# A minibinder at a tryptophan-bearing site on an actinomycete protein

A tryptophan on one of the target's helices was the landmark of this site, with arginines nearby and a run of aromatic residues beyond them. The target was a mycothiol-dependent maleylpyruvate isomerase metal-binding domain-containing protein from Actinomycetes, possibly a single domain of it.

Target sequence: MTIEDRLTTLDTLWSVWAEHGLAMADEHWVRPTRLGTWDVRSLYAHVGSWPLAFTSLVDRVRDAEPTHATAAALLRDFNTPDGSANRLRDWSAARALEDAAKYTTEQMVEQFASAGPRAIATARQLGPVAVDYFGQAILRLDEAVSIGIVEATVHLLDLHRALGQAPNVPADGLAHTTALLAEMAPPVDFIEAATGRSAADLFPVLT

Starting 76-residue minibinder: MSFLKELYKSLSQEEKSDFMSLLFQIYAFLKELLEKLENDEDASPELVEEVREMKEDISDLMSDVFEDEPIPGIFI

Predicted complex (target, then binder):
């Protein structure tokens, strides 16, 4: 998937998130999710941090070699027992609650509907650069976009579950996320498990 | 607004990333140390509580300093 295909996919995903925010009634925002202590409002705020963060990509460009060759490599490191996703989980979960309290629902929708398109335009202008991934890595821009696609896709499934809706996710988001998650797994173990040749417990690869 | 929050706001974006990385590492270290102490039958309750308080103090500092920083939520 090219950088332009990834940016188009991300833009489409964020448009779907904006549409959900506009359509949700007050009672939907307070529903629990399958993600620990997060209600729908907290989940929404968590995903909305992505378009906000990406509006500042011009300030994050670095003249340095990527520390990780792919989004899958970075996410694999994050999701080891000693990885940042596990070590920072409690802080990250509390941050979503804080952000949900900080923003109005209108402001959260505008993260996707207004900041999102600006972030996509910025990314298109930058092209094939390496960016500082928030103090934790240096990635090519297209790989950072792929992480955004995974976040927006996986959490859209969480949102649909909380709303009692059948999954309805843009096909390119599902396809790209599926490919990236498969890449995170050890390939021989994944192929053997997926073909029924092994009962190895490879899941979850992302928590 | 704390003094450290004001200092952080004055930093370049590269300096902000370095500071962020540093605080994340300190938090992670304290969390690991606390987990080890909680599983150590010989650790004094007072030491365990001191390390827990240090971890909470760093967590509070991170929440204050990064209040306005849109850190993407990749830690699900």
């Amino acid at each position: 998937m090219t950088i332009e295909d990834r940016l188009t996919t991300l833009d489409t995903l964020w448009s779907v998130w904006a549409e959900h925010g506009l359509a949700m009634a007050d009672e939907h925002w307070v529903r629990p999710t399958r993600l620990g202590t997060w209600d729908v409002r907290s989940l929404y705020a968590h995903v909305g941090s992505w378009p906000l963060a990406f509006t500042s990509l011009v300030d994050r460009v670095r003249d340095a070699e990527p520390t990780h060759a792919t989004a899958a490599a970075l996410l694999r490191d994050f999701n080891t027992p000693d990885g940042s996703a596990n070590r920072l989980r409690d802080w990250s979960a509390a941050r979503a609650l804080e952000d949900a309290a900080k923003y109005t629902t209108e402001q959260m929708v505008e993260q996707f509907a207004s900041a999102g398109p600006r972030a996509i335009a910025t990314a298109r202008q930058l092209g094939p650069v390496a960016v500082d991934y928030f103090g934790q890595a240096i990635l090519r821009l297209d790989e950072a976009v792929s992480i955004g696609i995974v976040e927006a896709t996986v959490h859209l499934l969480d949102l649909h579950r909380a709303l009692g809706q059948a999954p309805n996710v843009p096909a390119d988001g599902l396809a790209h996320t599926t490919a990236l998650l498969a890449e995170m797994a050890p390939p021989v173990d994944f192929i053997e498990a997926a073909t029924g040749r092994s009962a190895a417990d490879l899941f979850p690869v992302l928590t | 607004m704390s003094f450290l929050k004001e200092l952080y706001k004055s930093l370049s974006q590269e300096e902000k990333s370095d500071f962020m990385s540093l605080l994340f590492q300190i938090y992670a270290f304290l969390k690991e140390l606390l987990e080890k102490l909680e599983n150590d039958e010989d650790a004094s309750p007072e030491l365990v509580e001191e390390v827990r308080e240090m971890k909470e103090d760093i967590s509070d500092l991170m929440s204050d300093v990064f209040e306005d920083e849109p850190i993407p939520g990749i830690f699900i």

The binder's second and third helices flanked that tryptophan, Trp91, and its C-terminal loop ran across the neighboring surface. All structures and binding changes described here came from a model's predictions of each variant's interface, and none was measured.

## Y27L

The first candidate, Y27L, was predicted to leave binding essentially unchanged. In the binder's second helix, leucine lay against the target's Leu88 and Trp91 just as tyrosine had, suggesting that either could cover this nonpolar patch. The starting design stayed in place.

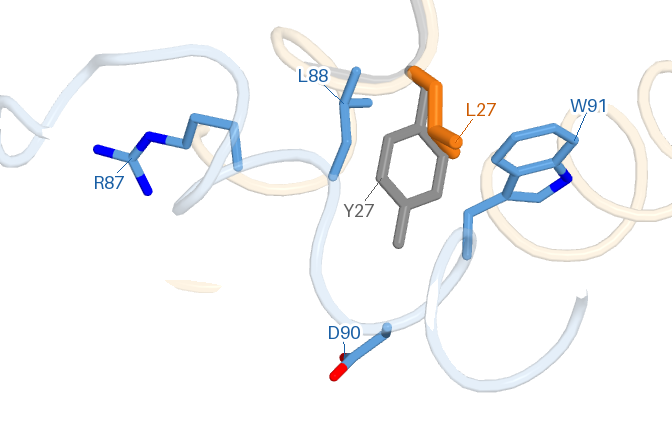
Y27L beside target Arg87, Leu88, Asp90 and Trp91, with the old side chain gray, the new one orange and target residues blue. Only one of the repeated predictions is pictured each time, with dashes for its possible hydrogen bonds; the description keeps to bonds found in a majority of the models.

## I74T

Predicted binding also held steady with I74T, in the binder's terminal loop. Isoleucine had rested against the target's Tyr133, whereas threonine hydrogen-bonded to the target's Ser92. A polar contact apparently offset the loss of a hydrophobic one, and the swap was not kept.

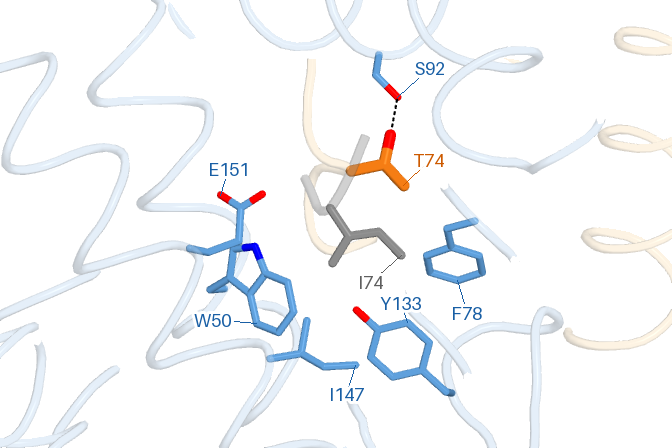
I74T among target Trp50, Phe78, Ser92, Tyr133, Ile147 and Glu151.

## S59G

S59G, in the third helix, was predicted to improve binding greatly. Serine had only grazed the target's Trp91, but glycine made a backbone hydrogen bond to it. Removing the serine side chain plausibly let the ring reach the main chain. The binder's Tyr27 also gained a hydrogen bond to target Asp90, and this candidate became the best design so far.

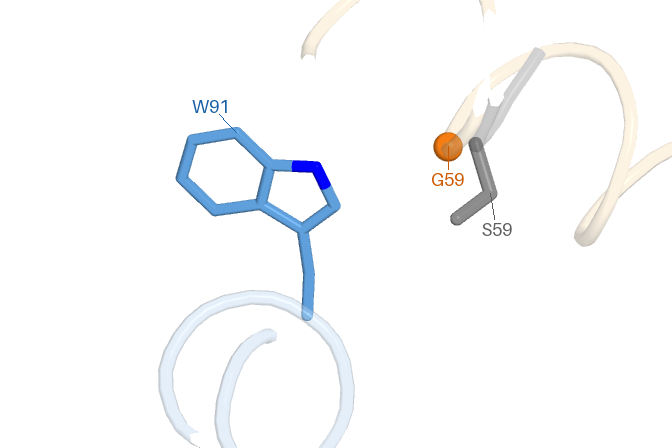
S59G next to target Trp91.

## F24L and E67S

Together, F24L and E67S were predicted to impair binding. Leu24, in the second helix, kept phenylalanine's contacts with target Leu88 and Gln136, and Ser67, in the loop, kept glutamate's backbone hydrogen bond to target Lys102. Farther off, the binder's Phe66 lost its contact with Trp91. The local contacts did not explain the decline, and neither swap could be blamed alone. Both were dropped.

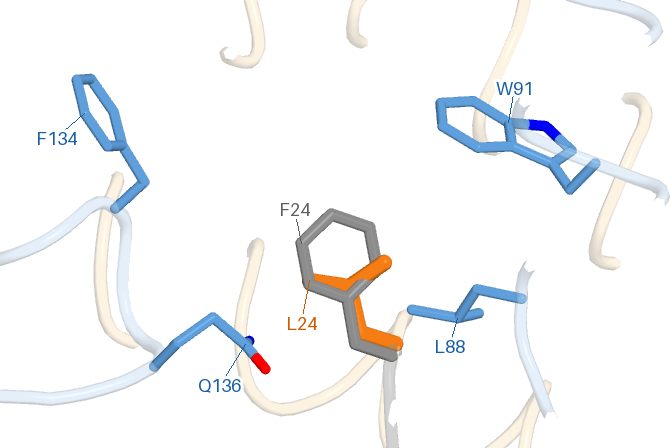
F24L with target Leu88, Trp91, Phe134 and Gln136.

## D68N and I71G

The loop swaps D68N and I71G were predicted to impair binding severely. Asp68 had formed a salt bridge with the target's Lys102, while Ile71 had lightly brushed target Ser49, Trp91 and Arg95. The candidate could not be placed reliably on the target, so its new contacts were unknown. Lost charge, a floppier loop or both may have been responsible, and the pair was discarded.

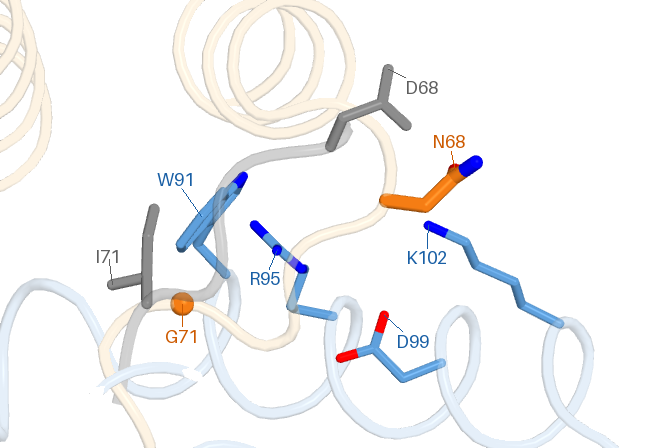
I71G and D68N laid onto the earlier design's pose, near target Trp91, Arg95, Asp99 and Lys102.

## I71Q

A large loss of binding was predicted for I71Q. Where isoleucine had made only glancing contacts, glutamine hydrogen-bonded to the target's His46 and the backbone of Ser92, and lay against Ser92 and Arg95. However, the binder's Phe66 parted from target Trp91, and its Pro72 from target Trp50. The new polar bonds may have come at the cost of the loop's wider fit. Isoleucine stayed.

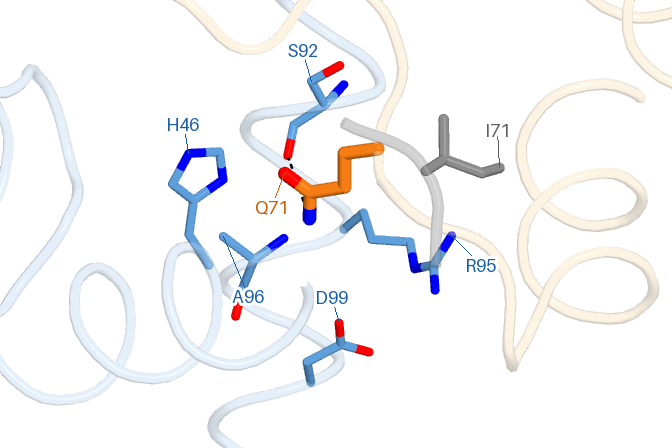
I71Q near target His46, Ser92, Arg95, Ala96 and Asp99, with the old binder laid onto the new pose.

## G73L

G73L was predicted to improve binding. This loop glycine had made backbone hydrogen bonds to target Ser49 and Trp50, whereas leucine settled against target Trp91 and Ser92. Its neighbors shifted too, with Ile74 reaching the target's Leu75 and Ile147, and Phe75 reaching the target's Trp38. Burying more nonpolar surface probably outweighed the lost bonds. The candidate, carrying S59G and G73L, became the best design so far.

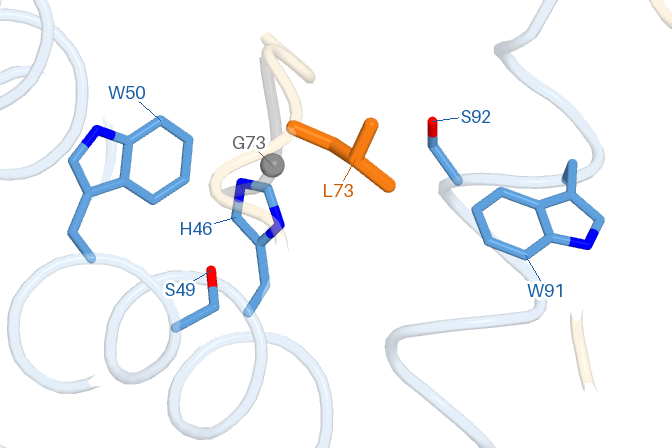
G73L among target His46, Ser49, Trp50, Trp91 and Ser92.

## F24L and L73A

Combining F24L with L73A was predicted to impair binding sharply. Leu24 still met target Leu88 but no longer Gln136. Ala73 touched target His46 instead of Trp91 and Ser92, and the binder's Ile74 lost its hold on target Leu75 and Ile147. Both swaps reduced hydrophobic bulk, a likely cause, though their shares could not be separated. Neither was retained.

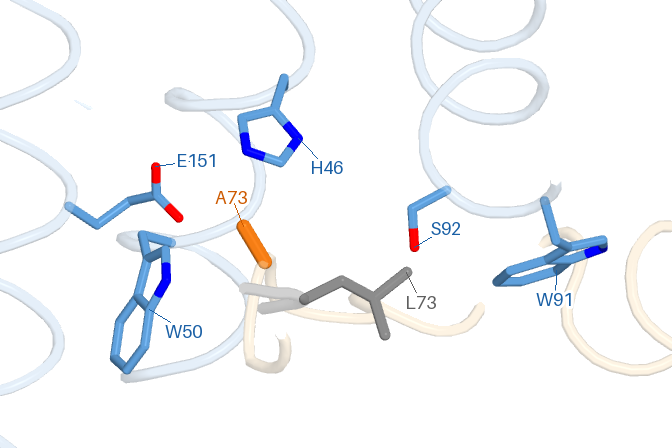
L73A with target His46, Trp50, Trp91, Ser92 and Glu151.

## L73E

With L73E, predicted binding fell steeply. Glutamate gave up leucine's contacts with target Trp91 and Ser92, hydrogen-bonded to His46 and lay along His46, Ser49 and Arg95. It also brought its negative charge close to the target's Asp99. Repulsion and the loss of hydrophobic cover were both plausible penalties, and leucine remained.

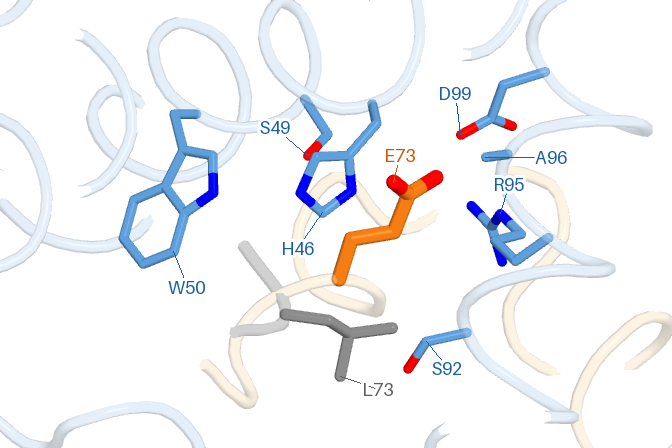
L73E among target His46, Ser49, Trp50, Ser92, Arg95, Ala96 and Asp99.

## F66V

F66V, at the end of the third helix, was predicted to impair binding markedly. Phenylalanine had made a backbone hydrogen bond to target Arg95, which valine lacked, although valine touched Trp91. The binder's second helix also lost contacts with target Gly135 and Arg87. Valine is smaller and less comfortable in helices, so it may have altered how the binder sat. It was rejected.

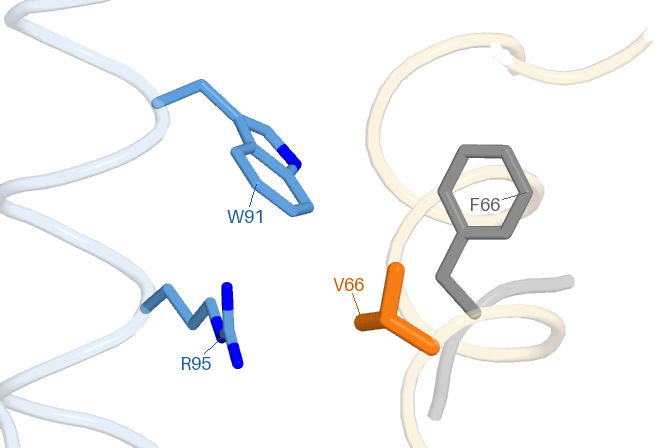
F66V beside target Trp91 and Arg95.

## E69T

The loop swap E69T was predicted to weaken binding greatly. Glutamate had formed a salt bridge with target Arg60 and a backbone hydrogen bond to target Arg95. Short, neutral threonine merely skimmed Arg60, and the binder's Phe66 and Glu67 lost their backbone bonds to Arg95 and Lys102. Glu69 appeared to anchor this whole stretch, and it was kept.

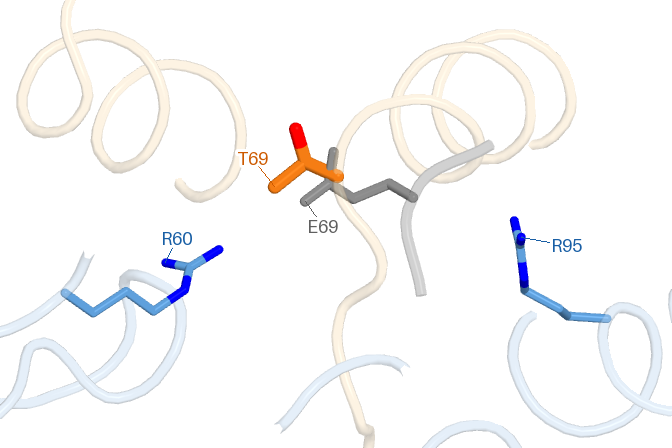
E69T with target Arg60 and Arg95.

## E14P

E14P made no appreciable difference to predicted binding. Proline leaned on the target's Arg62 as glutamate had. The glutamate had formed no salt bridge there, and proline is often tolerated near the start of a helix, as here in the second, which may explain the indifference. The swap was not adopted.

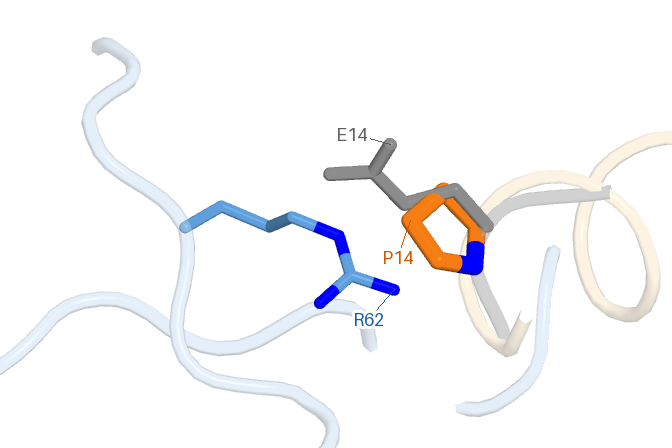
E14P next to target Arg62.

## E69M

For E69M, the prediction was a large impairment of binding. Methionine kept the backbone hydrogen bond to target Arg95 and spread over target Ser56, Arg60 and Phe134, but could not form glutamate's salt bridge with Arg60. Threonine had lacked the same bridge, so the negative charge was the likeliest requirement at this position. Glu69 stayed.

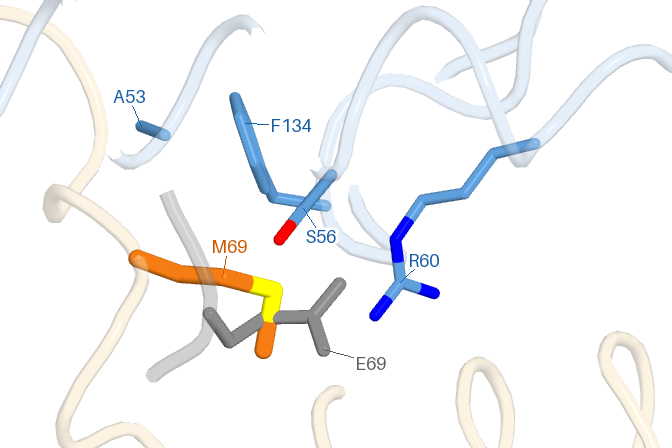
E69M near target Ala53, Ser56, Arg60 and Phe134, with the old binder laid onto the new pose.

## M62W

M62W was predicted to impair binding severely. Methionine, in the third helix, had nestled against the target's Trp91, and with tryptophan in its place the model found no trustworthy arrangement of the complex. A large, rigid ring may not have fitted where a flexible chain did, though no contacts were available to confirm this. Methionine was retained.

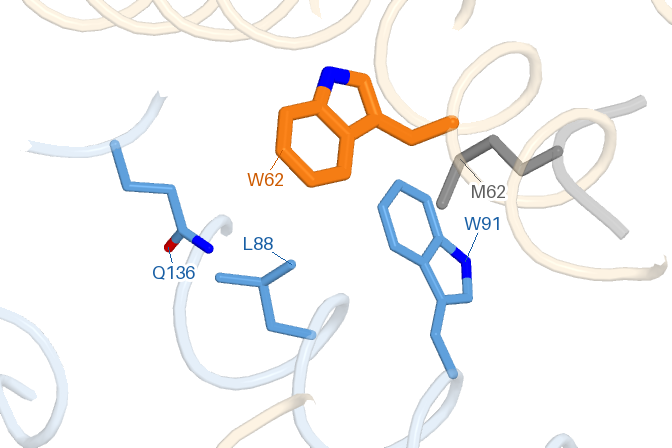
M62W with target Leu88, Trp91 and Gln136.

## K31D and F75Y

The pairing of K31D and F75Y was predicted to improve binding. In the second helix, Lys31 had lain against target Arg87 and formed a salt bridge with Asp90. Aspartate bridged to Arg87 instead, at the price of sitting near the like-charged Asp90. In the loop, Tyr75 kept phenylalanine's contacts with target Trp38, Arg89 and Ala93 and its backbone hydrogen bonds to Glu151 and His155, and added a contact with Ser92.

The binder's Phe24 and Phe66 also came against Trp91. Either swap could have supplied the gain, and both were carried into the best design so far.

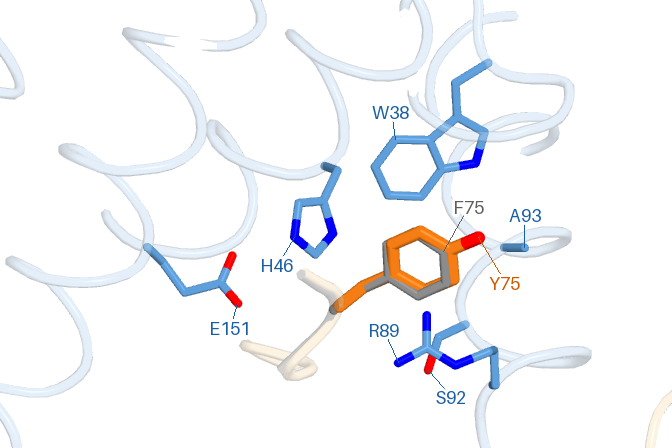
F75Y among target Trp38, His46, Arg89, Ser92, Ala93 and Glu151.

## L73M

Binding was predicted to be about the same with L73M. Methionine preserved leucine's contacts with target Trp91 and Ser92 and exchanged Arg95 for Leu88. Unlike glycine or glutamate, it offered a sizable nonpolar side chain, which seemed to matter more than exact shape. Leucine was left in place.

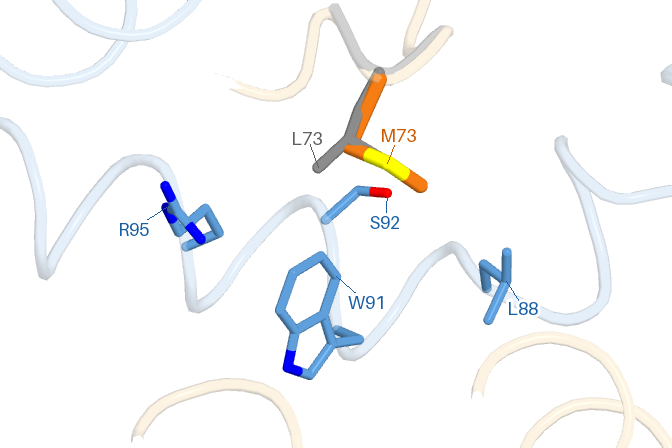
L73M with target Leu88, Trp91, Ser92 and Arg95.

## G59A

G59A was predicted to neither improve nor impair binding noticeably. Alanine kept glycine's backbone hydrogen bond to target Trp91, so there was apparently room for a methyl group. The original serine's drawback may therefore have been its hydroxyl, although alanine was tested in a later design. Glycine was kept.

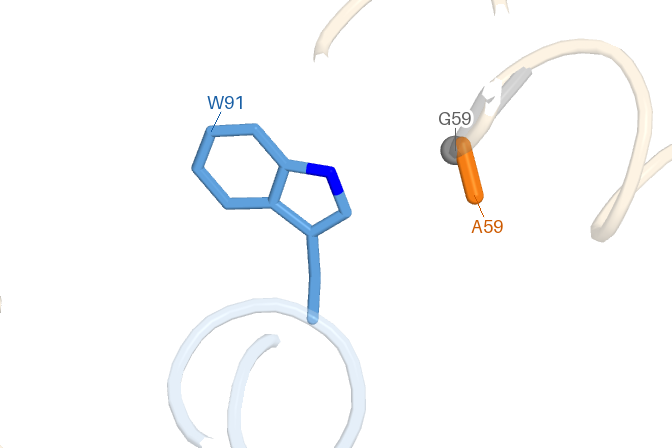
G59A next to target Trp91.

## The final design and the site's preferences

The best design overall carried K31D, S59G, G73L and F75Y. Its interface was modelled with confidence, and it was predicted to bind far better than the start.

Final sequence: MSFLKELYKSLSQEEKSDFMSLLFQIYAFLDELLEKLENDEDASPELVEEVREMKEDIGDLMSDVFEDEPIPLIYI

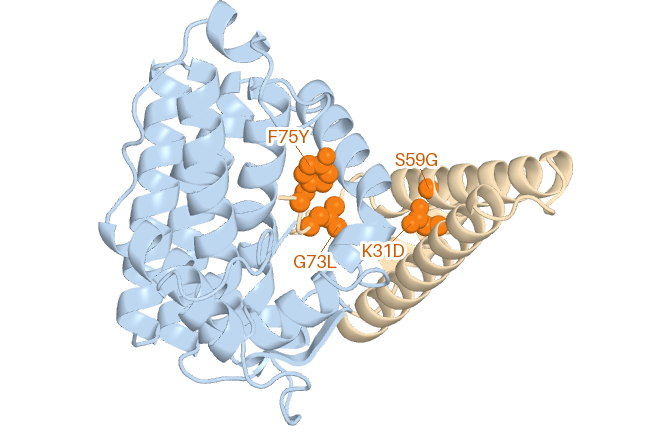
The final complex, with the target pale blue, the binder pale orange and side chains that differ from the start as orange spheres.

The predictions favored a close, largely nonpolar enclosure of the target's Trp91. On the binder, that meant glycine or alanine at 59, methionine at 62, phenylalanine at 66, and leucine or methionine at 73. Phe24 and Ile71 completed the enclosure, along with position 27, where tyrosine and leucine served equally in the starting design.

Around this core, the predictions favored glutamate at binder position 69 to pair with the target's Arg60. The binder's Asp68 met target Lys102, its Asp31 met target Arg87, and its Tyr75 lay against target Trp38, but these positions were changed only in pairs, leaving their individual value uncertain. Positions 14 and 74 tolerated the one alternative tried at each.

The predictions argued against serine at 59, tryptophan at 62, valine at 66, a neutral residue at 69, glutamine at 71, and glycine or glutamate at 73. They favored keeping the fit around Trp91 and the salt bridge to Arg60 over adding new contacts at their expense.